Nanobody variants against a Planctomycetota acyl-CoA thioesterase

An arginine is the most distinctive residue of this site on an acyl-CoA thioesterase from Planctomycetota: the starting nanobody gathers side chains from both CDR1 and CDR2 around it. All structures here are computed, and whether a mutation helps or hurts binding is a prediction that no experiment has checked.

Target, possibly a single domain of the enzyme: MPESESPIERPKCSLTIRVRYVECDPMGYLHHSNYLPYFEMGRTELLRQSGANYRDLEEQGFFFVVAKIAVNFRRPARYDDPLELITRITRQTHVRIDHAYELYHQESRLLLATAETTIACVDHQGKITAIPESLGAKRI

Starting nanobody: EVKLVESGGGLVQPGGSLRLSCAASGSISSFRLIGWYRQTPGKQRDLVADIMRDGNTYYGDSVKGRFTISRDNTKNTVYLQMNSLKPEDTAVYYCYGLLGPDDEYWGQGTQVTVSS

A model of the two together, with the target as the first chain:
């Protein structure tokens, strides 16, 4: 299909993040669990830039839950490092969205981590439900 | 001290191939990751490819499918096979290695020029 084959039409966003002291282990390195909030910030901002937000979708009865996370830790990040997080959608079905993430040290441009997530759209009861047409048709 | 020394750069025509080598003075199997960055004057450096201790590889989008990184632990050398070279690949190529969390090493760089 043309849309899935087009390499230049995929939305992405960039966030600048400064690693905070509370997010680090005793050696001053960003704790592996604290990468996940960064990825969440990335996909949240990507959705906001498309003109939507999760809060409004939740008020409409659409919730997104994480079904899968994979992280490849390449280089550590340290307290006070300025980071750039690139988030993009890699695939979307009528019920799921896949995102990819690349986390760079902002100044040196060293790639610190890569990641992938799958989120699924559910209703109040946690039952899989279709992503709203307004989101699926335009925001991919 | 650990040193990384690149070789194999040079002048090549578009569509040609080069193989870069990065020789380490210590055991290359000790690096968490080792690989290649490139830089043209006035631009930020660009991750080309790297290989982790477990063999996992990463390639930048602009070189994927054309470049191949490999490692020979017995020769303490990492190789970058560059095929189908384009003028846009012209840059200084630096070997980069990470031994520990704060223990990073850079080579001196080798010039690759793809002219025409």
């Amino acid at each position: 299909m043309p849309e899935s084959e087009s390499p230049i039409e995929r939305p992405k966003c960039s966030l600048t993040i400064r690693v905070r002291y509370v997010e680090c282990d005793p050696m001053g390195y960003l704790h592996h669990s604290n990468y996940l909030p960064y990825f969440e910030m990335g996909r949240t901002e990507l959705l906001r830039q498309s003109g939507a937000n999760y809060r409004d979708l939740e008020e409409q009865g659409f919730f997104f839950v994480v079904a899968k996370i994979a992280v490849n830790f390449r280089r550590p990040a340290r307290y006070d490092d300025p980071l750039e997080l690139i988030t993009r959608i890699t695939r979307q079905t009528h019920v799921r969205i896949d995102h990819a993430y690349e986390l760079y040290h902002q100044e040196s441009r060293l790639l610190l981590a890569t990641a992938e997530t799958t989120i699924a759209c559910v209703d109040h009861q946690g039952k899989i439900t279709a992503i709203p047409e307004s989101l699926g048709a335009k925001r991919i | 001290e650990v040193k990384l020394v690149e070789s194999g750069g040079g002048l090549v025509q578009p569509g040609g191939s080069l193989r870069l080598s990065c020789a380490a003075s210590g055991s290359i199997s000790s690096f968490r990751l080792i690989g290649w960055y490139r830089q043209t004057p006035g631009k930020q450096r660009d991750l080309v490819a790297d290989i982790m201790r477990d063999g996992n590889t990463y390639y930048g989008d602009s070189v994927k499918g054309r470049f191949t990184i490999s490692r020979d632990n017995t020769k303490n050398t990492v190789y970058l096979q560059m095929n189908s070279l384009k003028p846009e690949d012209t840059a200084v190529y630096y070997c980069y290695g990470l031994l520990g969390p704060d223990d990073e090493y850079w080579g001196q760089g080798t010039q690759v020029t793809v002219s025409s």

Residues are numbered sequentially along each chain, without an antibody numbering scheme. The arginine is target R74, which forms a salt bridge with binder D50 and lies against binder L33, M52 and Y58. On one side, CDR3 meets target Y29, R75, P76 and R78. On the other, the binder's framework covers target R109, L110 and L111. Each variant is built on and compared with the reference, the best design up to that point. All mutations are in the binder.

Variant 1. D102W replaces a CDR3 aspartate that forms a salt bridge with target R78 and both touches and hydrogen-bonds to Y29. Predicted binding is about unchanged, and the starting design remains the reference. The tryptophan keeps a hydrogen bond to Y29 and spreads over Y29, R75, P76 and R78. The added packing may roughly repay the lost salt bridge.

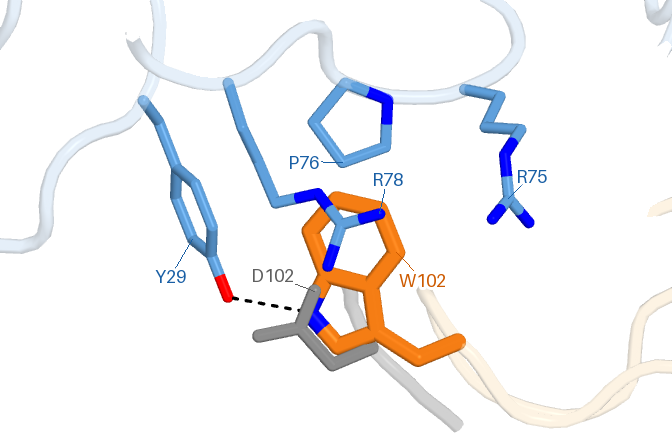
D102W beside target Y29, R75, P76 and R78, with the old side chain in gray, the new one in orange and target residues in blue. Dashes in these pictures mark polar contacts in a single prediction; the text goes by what most predictions agree on, which may be fewer bonds.

Variant 2. E104S shortens a CDR3 glutamate that only grazes target L110. The variant scores level with the reference and is set aside. The serine makes an equally faint contact with target R75, so neither side chain appears to contribute much.

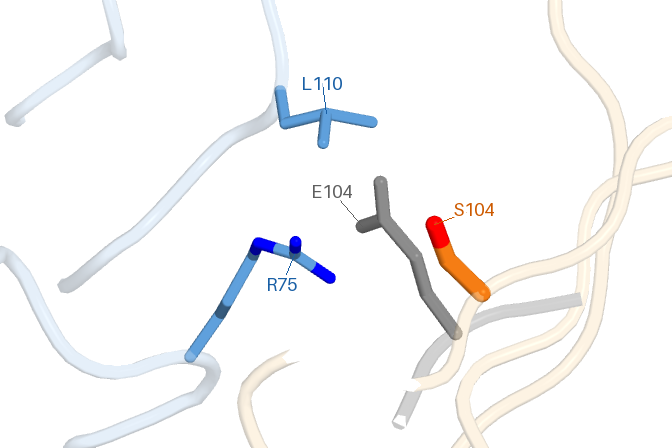
E104S with target R75 and L110.

Variant 3. L33F puts an aromatic ring in place of the CDR1 leucine that rests against target R74. The result is a large predicted loss, and the mutation is dropped. No reliable binding arrangement emerges, so there are no new contacts to read. Phenylalanine is still hydrophobic but is larger and less pliable, and it may not fit the space beside the arginine.

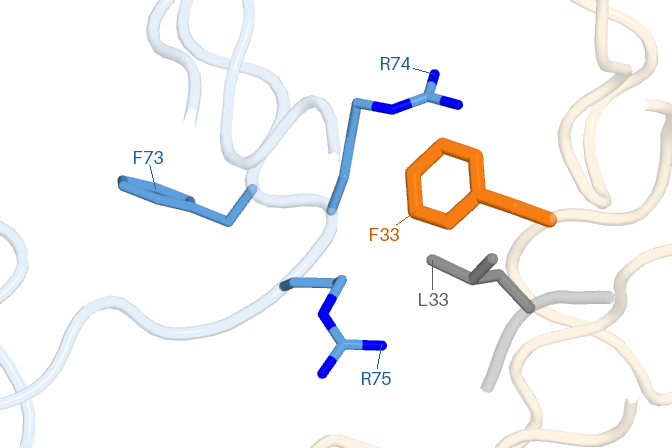
L33F with target F73, R74 and R75.

Variant 4. M52Y+Y58I changes two CDR2 residues that flank target R74. Binder Y58 also lies on target L111 and hydrogen-bonds to E102. This variant scores far below the reference and is discarded. Its position on the target is uncertain. A ring at 52 could crowd the arginine, or isoleucine at 58 could cover too little surface, but the two effects cannot be separated.

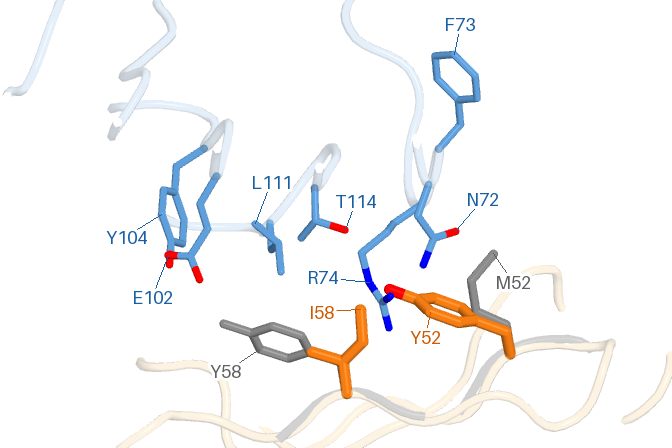
M52Y+Y58I in an overlay with target residues including R74, E102 and L111.

Variant 5. L33D+M52W replaces two hydrophobic side chains that touch target R74, one with an acid and one with a large ring. It is a much poorer predicted binder, so the reference stands. The complex cannot be modelled with confidence. An acid beside an arginine looks attractive, but it gives up nonpolar contact and is costly to bury unless it pairs well. The tryptophan's bulk could equally be responsible.

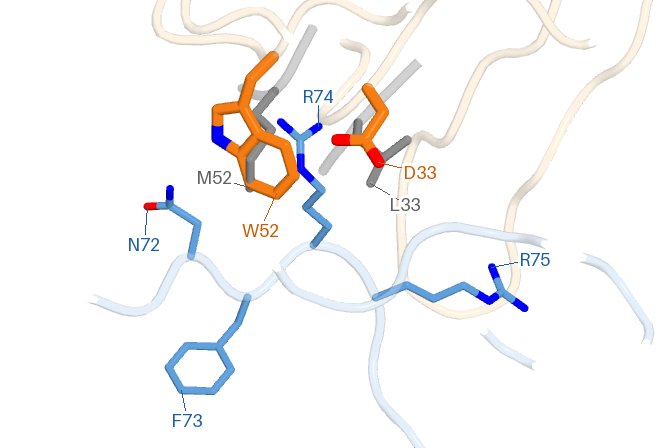
L33D+M52W with target N72, F73, R74 and R75.

Variant 6. Y58F removes the hydroxyl from the CDR2 tyrosine that hydrogen-bonds to target E102 and touches R74 and L111. This brings a predicted gain, and the variant becomes the reference. The phenylalanine gives up the hydrogen bond and the R74 contact, and sits against target E102, L111 and T114. The hydrogen bond was evidently dispensable, perhaps because a ring without a polar tip settles more easily onto this patch.

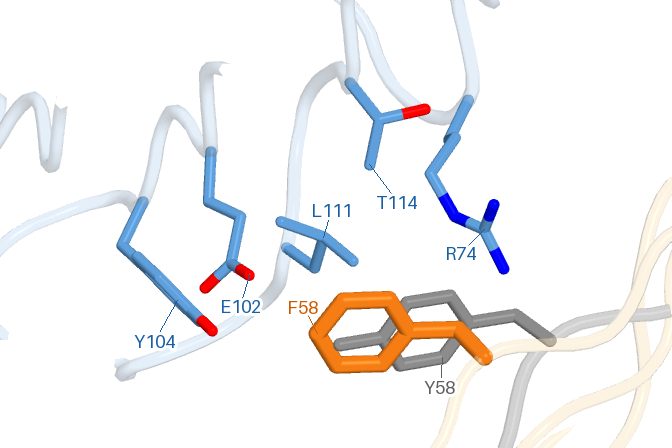
Y58F with target R74, E102, Y104, L111 and T114.

Variant 7. L33I+P101Y alters the CDR1 leucine against target R74 and the CDR3 proline against target P76. The variant is a better predicted binder, and both mutations pass into the new reference. Each new side chain keeps its predecessor's partner. Elsewhere, binder Q44 gains a hydrogen bond to the backbone of target Q106, and binder M52 loses contact with R74. Isoleucine preserves the size and nonpolar character of position 33, and aromatic rings often pack well on proline, but neither mutation can be credited alone.

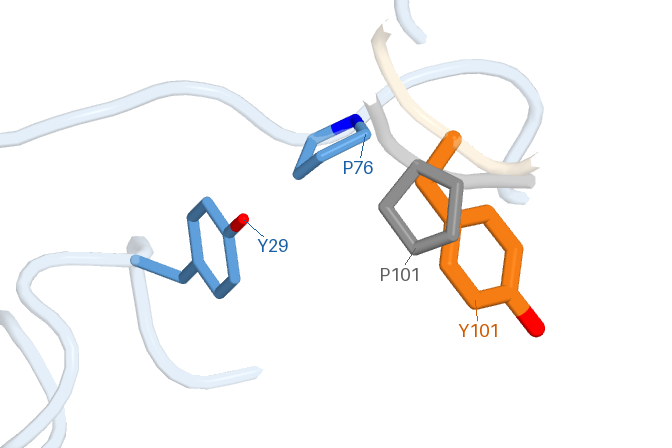
The P101Y mutation with target Y29 and P76.

Variant 8. D50Y exchanges the CDR2 aspartate that forms a salt bridge with target R74 for a tyrosine. It scores far below the reference and is not kept. No dependable model of the complex results. The mutation removes the arginine's charge partner and adds bulk in the middle of the interface, and either could explain the loss.

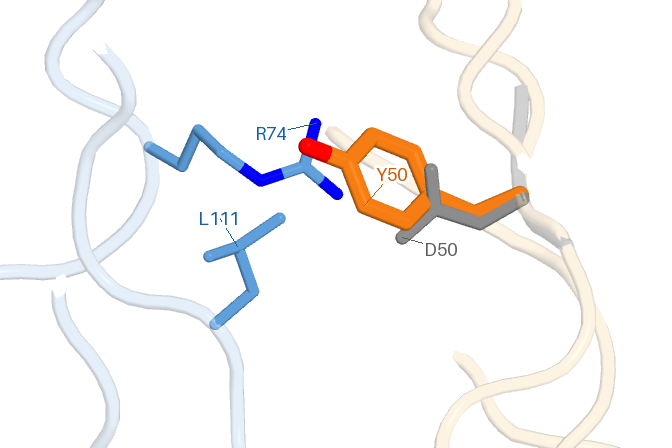
D50Y in an overlay with target R74 and L111.

Variant 9. Y101R places a positive charge where the CDR3 tyrosine lies on target P76. There is no clear predicted change, and the reference keeps Y101. The arginine touches both P76 and Y29 of the target, while binder D102 regains a hydrogen bond to Y29. Its long side chain seems able to stand in for the ring, which suggests that the position need not be aromatic.

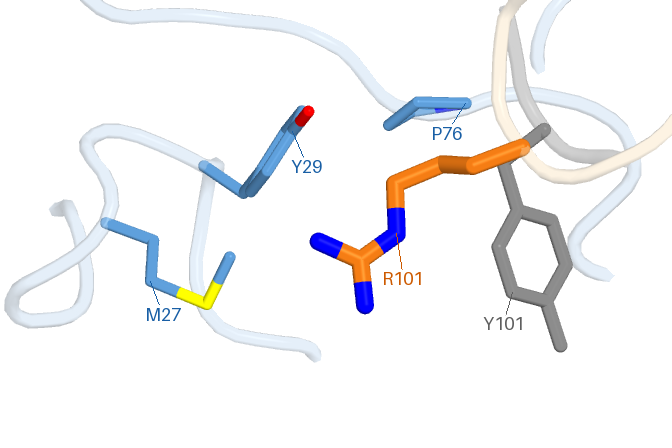
Y101R with target M27, Y29 and P76.

Variant 10. N56D adds a negative charge at a CDR2 position that has no consistent contact with the target. The variant scores about the same as the reference and is left behind. The aspartate hydrogen-bonds to target N72, while binder R45 loses its contact with target R109. These changes may cancel, or a hydrogen bond at the rim may be worth little in competition with water.

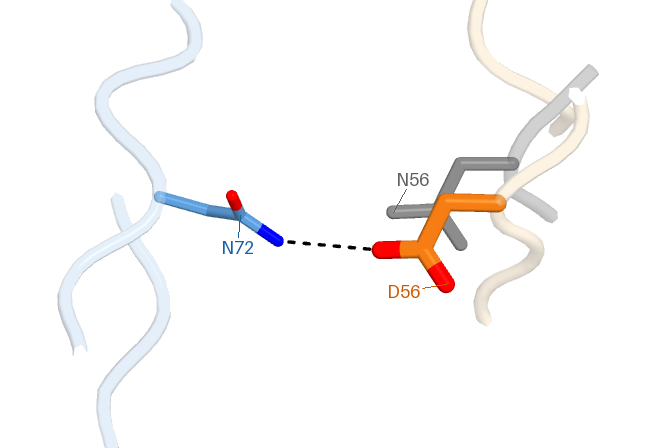
N56D with target N72.

Variant 11. I33E puts an acid in place of the CDR1 isoleucine that touches target R74. A large predicted loss follows, and I33 stays. The nanobody adopts a different pose, in which the glutamate hydrogen-bonds to target H94 instead of pairing with R74. Taken with the phenylalanine result, this suggests that position 33 needs a nonpolar side chain of about leucine's size.

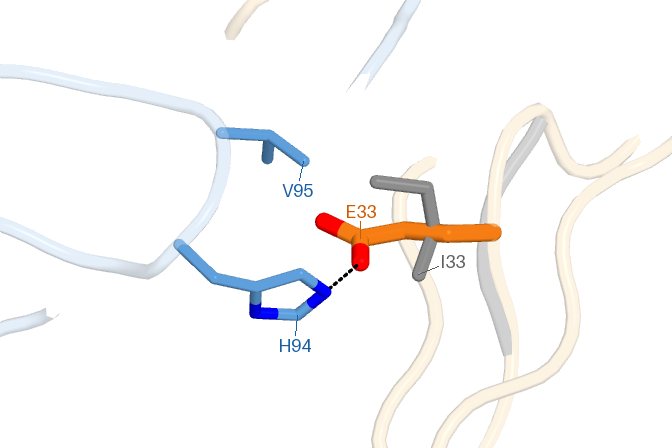
I33E in an overlay with target H94 and V95.

Variant 12. L98E introduces an acid at a CDR3 leucine that, in the current reference, only brushes target R74 and R75. The variant is a far poorer predicted binder and is dropped. The glutamate does form a salt bridge with R75, but the nanobody shifts, and binder R45 and W106 lose their contacts with target R109 and L110. The new ion pair probably comes at the expense of framework packing.

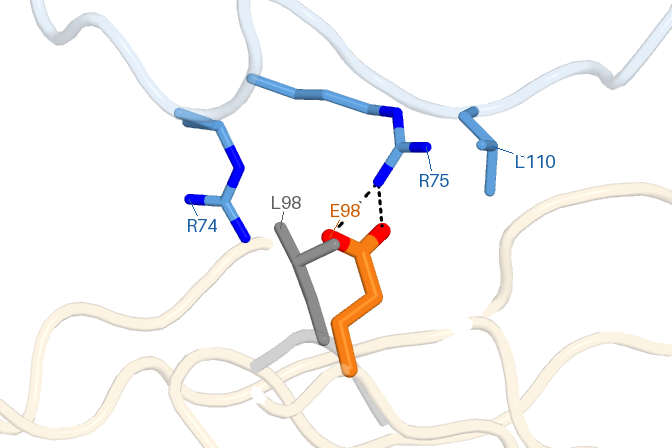
L98E with target R74, R75 and L110.

Variant 13. D50P+F58Y replaces the aspartate paired with target R74 and restores the hydroxyl to the ring that lies on target E102, L111 and T114. It scores far below the reference, and neither mutation is retained. The binder finds no well-defined placement. Earlier designs sit at this site with Y58, so suspicion falls mainly on the proline, which removes the charge and may distort the strand. D50P is not tested alone, however.

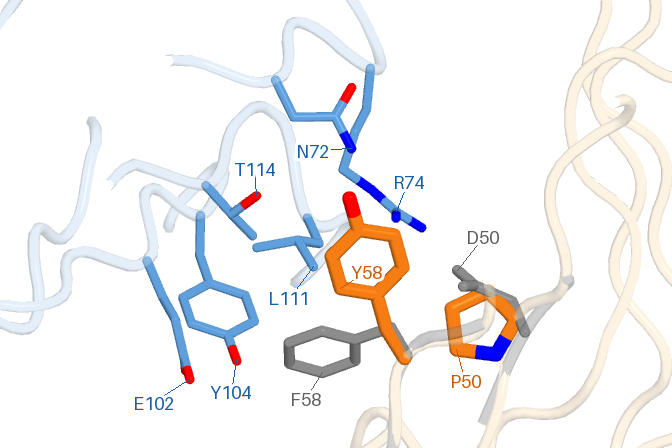
D50P+F58Y in an overlay with target residues including R74, E102, L111 and T114.

Variant 14. L98I moves the branch point of the CDR3 leucine that lightly touches target R74 and R75. The outcome is a predicted gain, and this variant takes over as the reference. The isoleucine packs against R75. Binder D102 gains a salt bridge with that arginine, binder Y101 reaches target Y29, and binder Y37 adds a hydrogen bond to the backbone of target R109. Branching close to the backbone may seat CDR3 better while leaving the framework in place, which glutamate here does not.

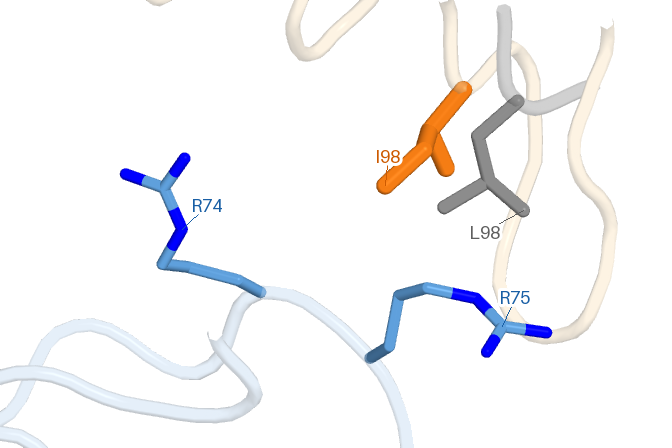
L98I with target R74 and R75.

Variant 15. D50E lengthens by one methylene the acid that forms the salt bridge with target R74. The predicted loss is large, and the reference keeps D50. No convincing complex is obtained, although the charge is the same. Since every replacement tried here loses heavily, the position probably demands both the charge and the short reach of aspartate.

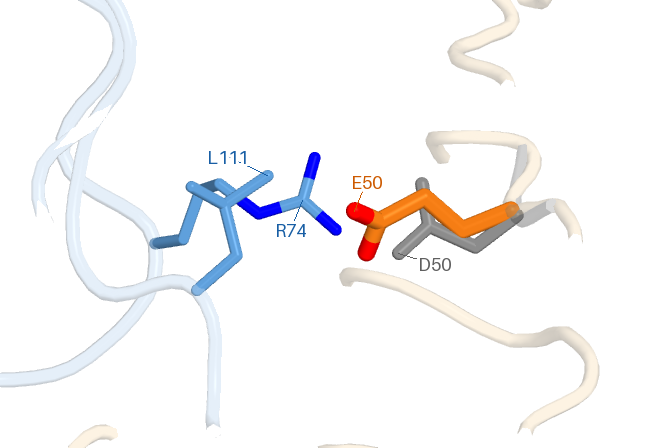
D50E in an overlay with target R74 and L111.

Variant 16. I34V trims a CDR1 isoleucine that makes no lasting contact with the target. Predicted binding is essentially the same, and the mutation is not carried forward. The valine also stays clear of the target, consistent with a conservative change outside the contact surface.

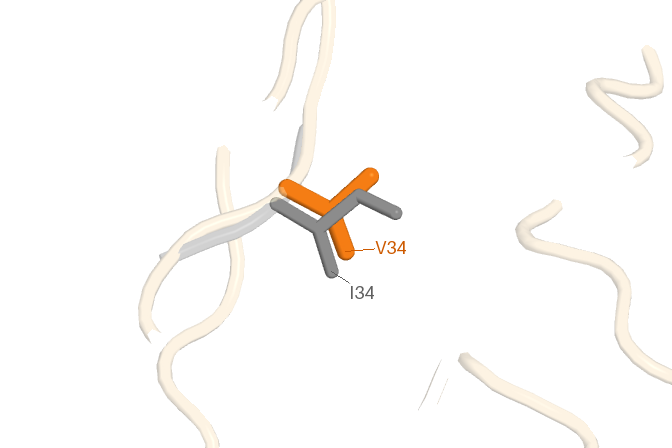
I34V, with no target residue near enough to be drawn.

Variant 17. F58Y+Y101F adds a hydroxyl to the ring on target E102, L111 and T114, and removes one from the ring on target Y29 and P76. The variant is a much poorer predicted binder, so the reference is unchanged. The nanobody moves to another surface. There Y58 touches target H94 and A130, while F101 lies among target A67, A120, V122 and I128 and hydrogen-bonds through its backbone to R96. Undoing Y58F may contribute, but these contacts do not explain why two small changes cost so much.

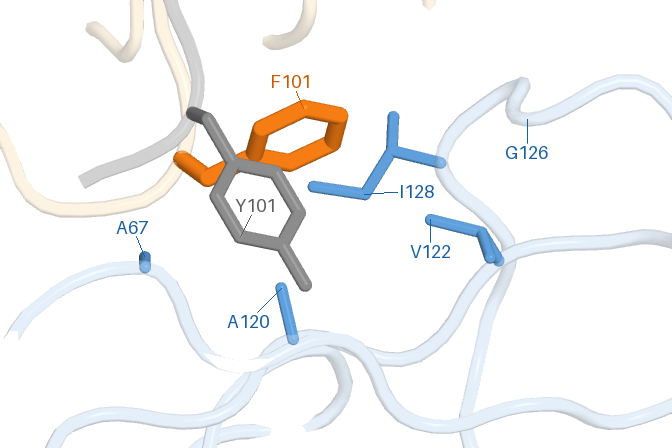
The Y101F mutation in an overlay with target A67, A120, V122, G126 and I128.

The best design overall is variant 14, which carries L33I+Y58F+L98I+P101Y. It is a far better predicted binder than the starting nanobody, though its modelled interface is only moderately certain.

Final nanobody: EVKLVESGGGLVQPGGSLRLSCAASGSISSFRIIGWYRQTPGKQRDLVADIMRDGNTFYGDSVKGRFTISRDNTKNTVYLQMNSLKPEDTAVYYCYGILGYDDEYWGQGTQVTVSS

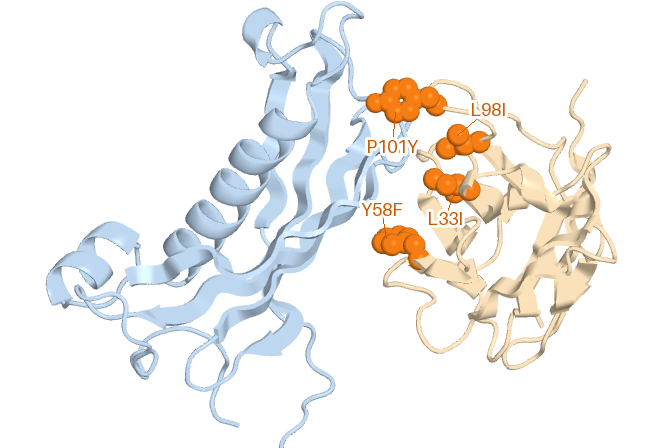
The final complex, with the target in pale blue, the binder in pale orange and the side chains that differ from the start as orange spheres.

The predictions favor a binder built around target R74, with aspartate at 50 for the salt bridge and a medium aliphatic side chain at 33 alongside it. In the final model, binder Y96 also hydrogen-bonds to R74, and binder R32 to the backbone of F73 and R74. Phenylalanine is preferred at 58, over target E102, L111 and T114, and isoleucine at 98, against target R75. The CDR3 tip is more permissive: tyrosine or arginine serves at 101, and aspartate or tryptophan at 102.

The framework supplies the rest of the modelled interface, although none of it is tested by mutation. Binder Y37, L47 and W106 provide nonpolar cover for target L110 and L111, while Y37, Q44 and R45 hydrogen-bond to that loop's backbone. Binder D61 pairs with target K12 and R88 but also lies near the like charges of E9 and E102.

The changes tried at binder positions 34, 56 and 104 make little predicted difference. The predictions argue against replacing D50, even with glutamate, against a bulky ring at 33, and against acids at 33 or 98. Large rings at 52 are suspect, though tried only alongside other mutations. Despite the site's many arginines, the predictions favor well-fitted nonpolar side chains around the existing salt bridges over added negative charge.